Shaping a minibinder against a flavodoxin family protein

Our target is a flavodoxin family protein from Bacillota: MHIQTLILNGSPRRNGDCAALIGEMQKYLEGHVRMCSSYYDGISPCIDCRYCKTHAGCAITDGMQEIYDCLASYDNVILASPVHYSELSGSLLGMLSRLQTYFCQRHFRGETPNLPKKNGVLILSGAQKGTETRARSTANILFREMNVAPVAFVFSGNTDFVPAAADRAALSEAKKAALLLNSLYQQKTAERMELDAETRR

Our starting binder has 85 residues: SVKKAGFEVKVEKDEKNVYKVIISYRGEEVSQFEIKKNQSYEAVGDNGSRIKAEYKDDEIEIEIKYRDDNGERETVKFKIKVENN

Structure prediction before any mutation:
Amino acid sequence: MHIQTLILNGSPRRNGDCAALIGEMQKYLEGHVRMCSSYYDGISPCIDCRYCKTHAGCAITDGMQEIYDCLASYDNVILASPVHYSELSGSLLGMLSRLQTYFCQRHFRGETPNLPKKNGVLILSGAQKGTETRARSTANILFREMNVAPVAFVFSGNTDFVPAAADRAALSEAKKAALLLNSLYQQKTAERMELDAETRR
Amino acid sequence: SVKKAGFEVKVEKDEKNVYKVIISYRGEEVSQFEIKKNQSYEAVGDNGSRIKAEYKDDEIEIEIKYRDDNGERETVKFKIKVENN
């Protein structure tokens, strides 16, 4: 029908640098946007209870259930985080540790998770260039677990002196990333329509 | 801005067909987002309310589902005209 994009915001600042870059993307993204906050949406980290080794799903019933639902049906995933100690924020990592249920589903229960192929964008903000490398590596592991192809990277890397809202290069990359997601969806939709027409013959 | 049921919704034109939406509850900001024409948006506000918005034609419609002081589920809707007036 139309594009569905899940934004997982790992920033504690509601009006900070990640918010500025997310907002720039929202000006150009088409379709539906669902925003989830790792800090404020009441999502617990994994508690290592091992329930998902032998049972379907996660034992914790909280806001992560809606994220699981989105991962099963949405077209795009955007991860946004400040760089904390060269890494994604602790809150975002805590939330996404709940992806353990997919690992257990595959490894211990021999099942294939319902995770359609999706496209992804990573947004990072930080005080220094060069501190983002580990965070990018971690994000790529998380994208893989969600069956998300990372197609763009947006980084505002001097935020102690130039806030992301004034970082013209980073804002330009955010715009380009949103337009790319729109374009990839249009390509996918056109290919599916052509296949469906051939199949119905 | 428009006020209902303790919520206040402010919209500010950012660019052509793009508005910044700011939602407060009892004087405290609970959500802020950009919305483009023909886009829909949903999130949980800082007060736990569920916010859905849609910008279609010349109107931004916002639906907020929340629990009142007695724990009862309530819904409030805003229809905000965004033509240049």
């Amino acid at each position: 029908m139309h594009i569905q994009t899940l934004i997982l915001n790992g920033s504690p600042r509601r009006n900070g640098d990640c918010a500025a870059l997310i907002g720039e993307m929202q000006k150009y993204l088409e379709g539906h946007v669902r925003m989830c906050s790792s800090y404020y949406d009441g999502i617990s980290p994994c508690i290592d209870c091992r329930y998902c080794k032998t049972h379907a799903g996660c034992a914790i019933t909280d806001g992560m259930q809606e994220i699981y639902d989105c991962l099963a049906s949405y077209d795009n995933v955007i991860l946004a985080s400040p760089v904390h100690y060269s890494e994604l924020s602790g809150s975002l990592l805590g939330m996404l540790s709940r992806l353990q249920t997919y690992f257990c589903q595959r490894h211990f229960r021999g099942e294939t998770p319902n995770l359609p192929k999706k496209n992804g964008v990573l947004i990072l903000s930080g005080a220094q260039k060069g501190t983002e490398t580990r965070a990018r590596s971690t994000a790529n592991i998380l994208f893989r677990e969600m069956n998300v192809a990372p197609v763009a990277f947006v980084f505002s890397g001097n935020t102690d002196f130039v806030p992301a809202a004034a970082d013209r290069a980073a804002l330009s990359e955010a715009k380009k990333a949103a337009l790319l997601l729109n374009s990839l969806y249009q390509q996918k939709t056109a290919e599916r329509m052509e296949l469906d027409a051939e199949t119905r013959r | 801005s428009v006020k209902k049921a303790g919520f206040e919704v402010k919209v500010e034109k950012d660019e052509k067909n793009v508005y910044k939406v700011i939602i407060s509850y009892r004087g405290e900001e609970v959500s802020q987002f950009e919305i483009k024409k023909n886009q829909s948006y949903e999130a949980v506000g800082d007060n736990g309310s569920r916010i859905k918005a849609e910008y279609k034609d010349d109107e931004i419609e916002i639906e907020i589902k929340y629990r009142d002081d007695n724990g009862e589920r309530e819904t409030v809707k805003f229809k905000i005209k965004v033509e240049n007036n």

The site centers on a target strand running from His32 to Ser37. Around it lie a helix carrying Gly23, Gln26, Lys27 and Tyr28, and a loop bearing Arg14 and Asn15. The binder's fifth strand pairs with the target strand, backbone to backbone, while its fourth reaches the helix and loop.

Every structure and binding effect here is inferred by computation, not observed. All swaps are in the binder, and each mutant is compared with its parent, the best design so far.

Mutant 1. With E34R, Q39R and E42S, the binder is expected to bind far less tightly. No reliable pose emerges, so we reason from the parent. There, binder Glu42 forms a salt bridge with target Arg34, which serine cannot keep. The arginine at binder position 34 may also repel target Lys27.

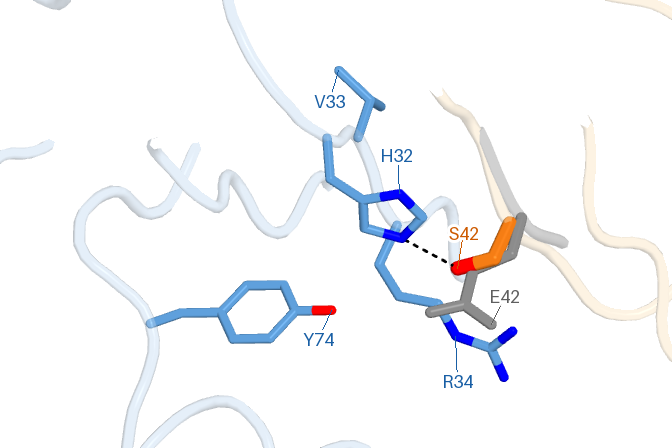
E42S beside target His32, Val33 and Arg34, with the old side chain gray, the new one orange and the target blue. Dashes in these pictures mark polar contacts in a single prediction; the text counts only contacts that most of the models share.

Mutant 2. E42S with R50S makes predicted binding much weaker, again without a dependable pose. Binder Arg50 sits uncomfortably near target Arg34, but it also pairs with target Glu66. Any relief from repulsion is presumably outweighed by removing the salt bridges of Glu42 and Arg50.

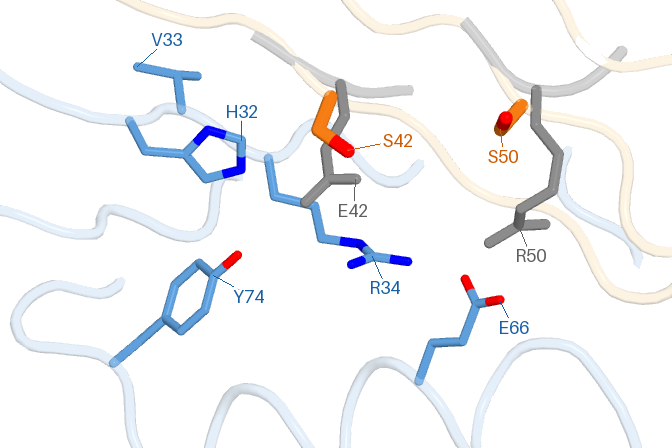
E42S and R50S overlaid on the parent's pose, near target Arg34 and Glu66.

Mutant 3. In silico, V18A, F33L and Q39E should sharply lower affinity. The binder's placement becomes uncertain. In the parent, its Val18 rests against target Lys27, and its Gln39 hydrogen-bonds to the backbone of target Gln26 and Leu29. A negative charge may sit poorly among those carbonyls, though we cannot separate the swaps.

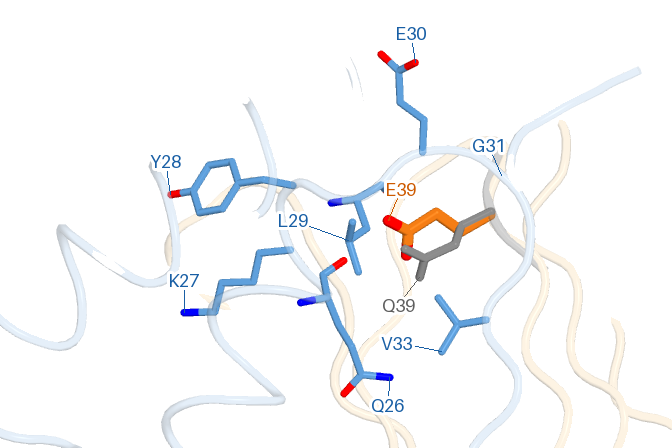
Q39E overlaid on the parent's pose, near target Gln26 and Leu29.

Mutant 4. For this binder, E29D, Q32M and A43M are predicted to hinder binding. Binder Glu29 and Gln32 both hydrogen-bond to target Asn15 in the parent. Now the shorter Asp29 loses steady contact, Met32 merely packs there, and Met43 only grazes target Met35. Losing the polar hold on Asn15 is a plausible cause.

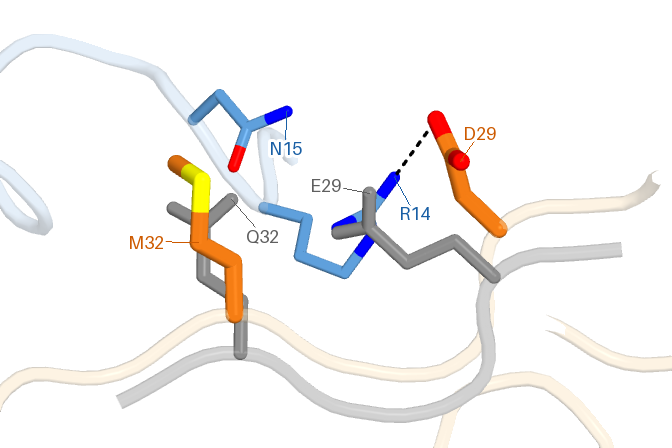
Q32M and E29D beside target Arg14 and Asn15.

Mutant 5. With S31F, Y41I and G45L, the binder is expected to bind more tightly. Phe31 packs against target Met35, where serine made no lasting contact. Ile41 keeps the tyrosine's contact with Met35 but not with target Val33, and Leu45 brushes target Tyr40. Covering the nonpolar methionine may be what helps. This becomes our parent.

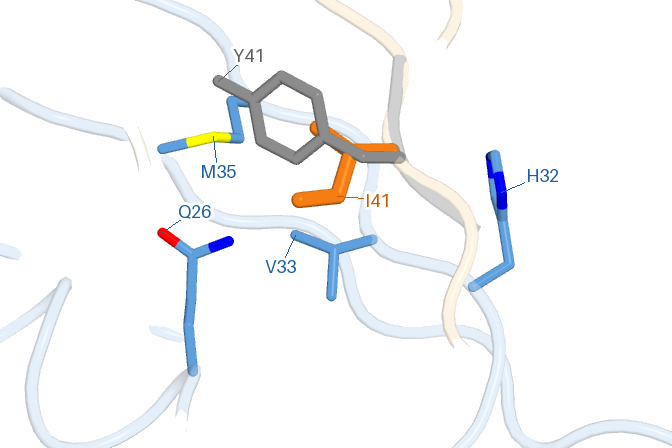
Y41I beside target Val33 and Met35.

Mutant 6. I41V, E42R and R50Y make computed binding much weaker, with no trustworthy pose. Arginine at binder position 42 would face target Arg34, turning attraction into repulsion. Tyr50 cannot keep the salt bridge to target Glu66, and Val41 offers target Met35 less surface.

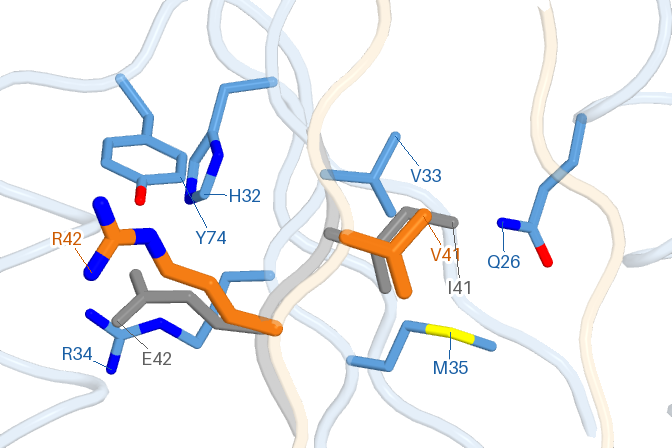
E42R and I41V overlaid on the parent's pose, near target Arg34 and Met35.

Mutant 7. In silico, S40A, I41F and E42K should greatly lower affinity. We get no convincing complex. Alanine lacks the hydroxyl that binder Ser40 offers target His32, and Lys42 again sets a positive charge against target Arg34. Either could unsettle the paired strands, as could the bulkier Phe41.

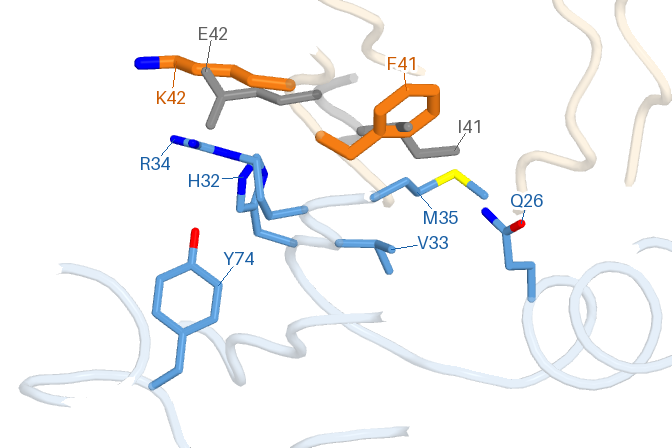
E42K and I41F overlaid on the parent's pose, near target His32, Arg34 and Met35.

Mutant 8. E15D, Q32M and Q39L are predicted to hinder binding severely, leaving the pose unresolved. Binder Glu15 reaches target Lys27 and Tyr28, and aspartate may fall short. Met32 and Leu39 cannot make the side-chain hydrogen bonds that the glutamines offer target Asn15 and the backbone around target Gln26.

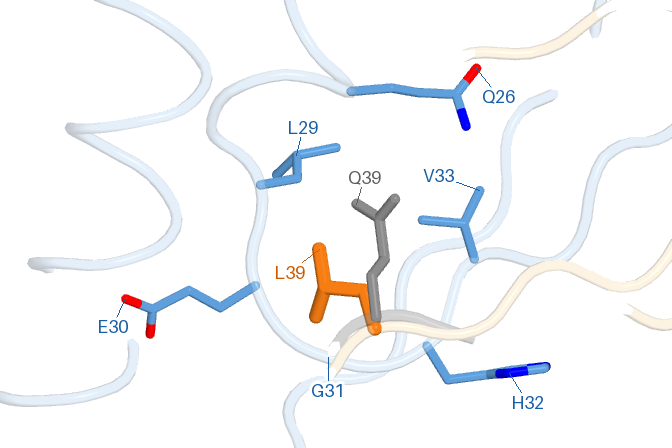
Q39L overlaid on the parent's pose, near target Gln26 and Leu29.

Mutant 9. With K36V, N38F and Q39Y, the binder is expected to bind far less tightly. It finds no clear placement. The long chain of binder Lys36 lies along target Lys27 and Tyr28, a reach valine lacks. The new aromatic rings may also crowd the target loop from Leu29 to Gly31.

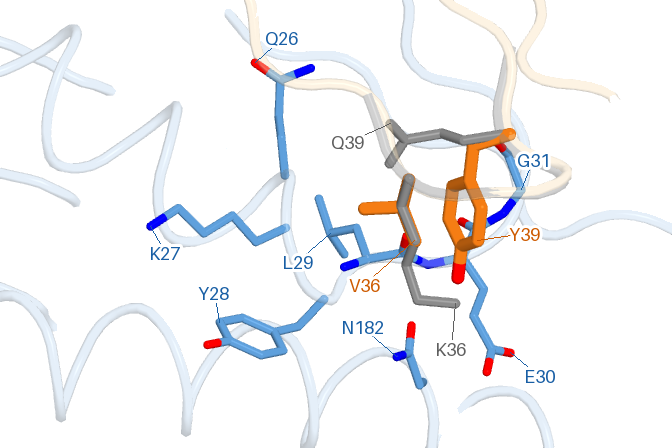
Q39Y and K36V overlaid on the parent's pose, near target Lys27, Tyr28 and Leu29.

Mutant 10. E15Q, E29D and D46V leave predicted binding about the same. The salt bridges from binder positions 15 and 46 to target Lys27 and Arg14 disappear, as does position 29's hydrogen bond to target Asn15. Yet Gln15 still bonds to target Tyr28, and Val46 still packs on target Tyr40. The lost contacts seem expendable, so Asp29 alone may not explain mutant 4. We keep the parent.

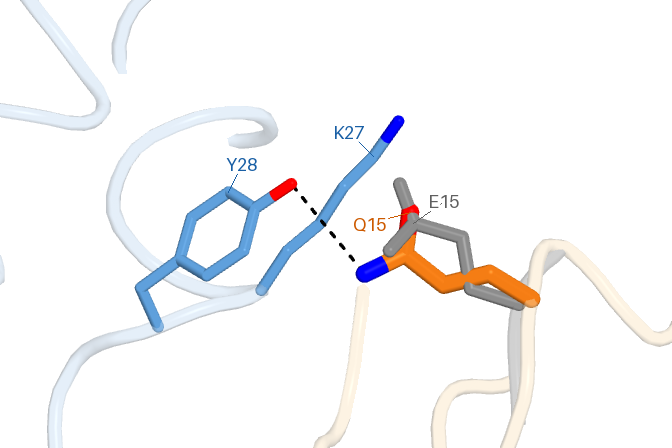
E15Q beside target Lys27 and Tyr28.

Mutant 11. In silico, E28L and E42Q should lower affinity steeply, and no firm pose remains. Binder Glu28 has no stable target contact, which points us toward position 42. Glutamine keeps glutamate's shape without its charge, suggesting that the attraction to target Arg34 matters.

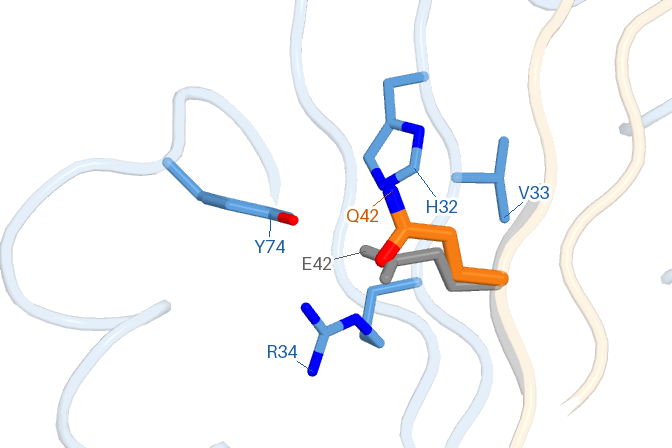
E42Q overlaid on the parent's pose, near target His32 and Arg34.

Mutant 12. For this binder, E15L and E42L are predicted to hinder binding greatly. The complex is again ill-defined. Leucine can replace neither binder Glu15's polar contacts with target Lys27 and Tyr28 nor Glu42's salt bridge to target Arg34. Every replacement of Glu42 has accompanied a large predicted loss, though always alongside other swaps.

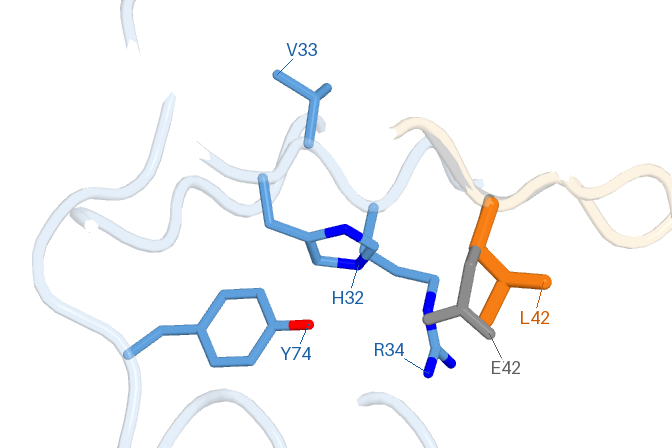
E42L overlaid on the parent's pose, near target His32 and Arg34.

Mutant 13. With E34F and Q39A, the binder is expected to bind more tightly. Phe34 touches the same target residues as the glutamate, Gly23, Gln26 and Lys27, and a flat ring may suit the space that glycine leaves on the helix. Ala39 gives up the glutamine's hydrogen bonds, while binder Ile41 gains contact with target Val33. So those bonds appear dispensable, and earlier replacements at 39 may have suffered from bulk, charge or their companion swaps. We carry both changes forward.

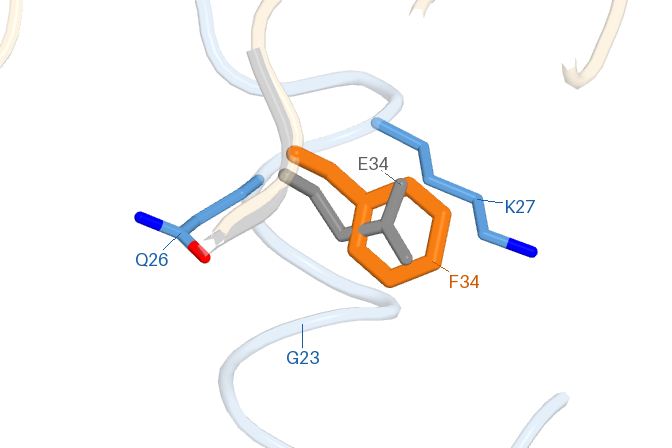
E34F beside target Gly23, Gln26 and Lys27.

Mutant 14. Q32E, A43I and V44I make predicted binding stronger. Val44 packed against target Asp41; Ile44 instead packs against target Cys36 and Tyr40 and forms backbone hydrogen bonds with target Met35 and Ser37. Glu32 stays on target Asn15, and Ile43 hardly touches Met35. The longer strand pairing is a likely explanation, though no swap is tested alone. This is the new parent.

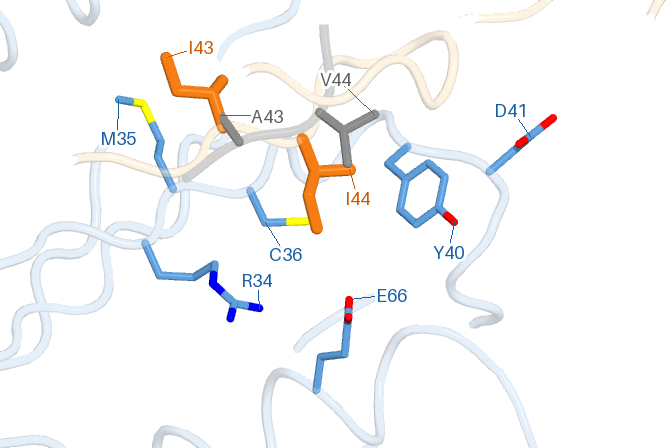
V44I and A43I beside target Met35, Cys36 and Tyr40.

Mutant 15. In silico, E29I, F34L and I43L should lower affinity drastically, with no credible pose. Ile29 cannot keep the side-chain hydrogen bond to target Asn15, though mutant 10 tolerated that loss. Binder position 43 makes little contact. Leu34 may cover the target helix less well than the ring, but the contacts do not fully explain so large a drop.

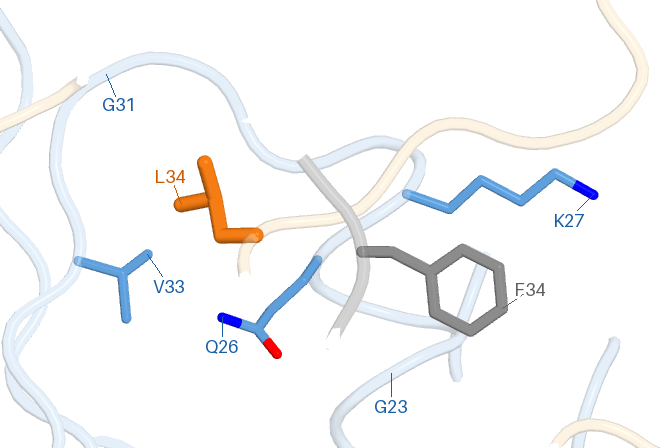
F34L overlaid on the parent's pose, near target Gly23, Gln26 and Lys27.

Our best design is therefore mutant 14, predicted to bind far better than the start, with a confidently modelled interface: SVKKAGFEVKVEKDEKNVYKVIISYRGEEVFEFFIKKNASIEIILDNGSRIKAEYKDDEIEIEIKYRDDNGERETVKFKIKVENN

It carries S31F, Q32E, E34F, Q39A, Y41I, A43I, V44I and G45L.

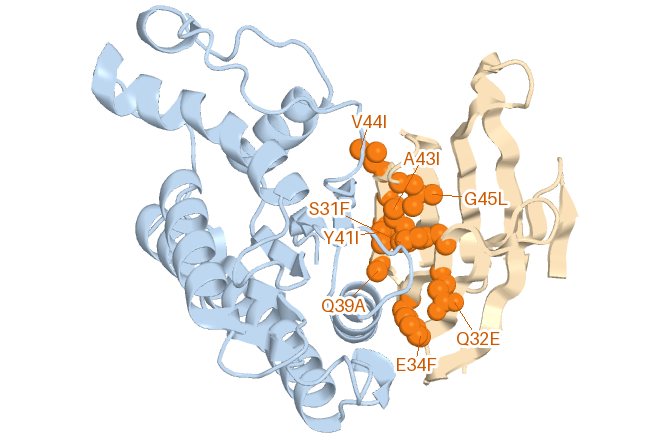
The final complex, target pale blue and binder pale orange, with side chains that differ from the start as orange spheres.

So what does this target want? The predictions favor a binder strand paired with the target backbone through positions 40, 42 and 44. Along it, they favor serine at 40 for target His32, glutamate at 42 for target Arg34, and isoleucines at 41 and 44 for target Val33, Cys36 and Tyr40. Nearby, they favor binder Phe34 and Lys36 against the helix, a polar residue at 32 for target Asn15, and Arg50 facing target Glu66. Binder Phe31, finally resting on target Arg14, adds packing, while the charges at binder positions 15 and 46 look optional.

With the caution that swaps always came in groups, the predictions argue against bulky or charged replacements at binder position 39, against arginine or leucine at 34, and above all against removing or reversing the negative charge at 42.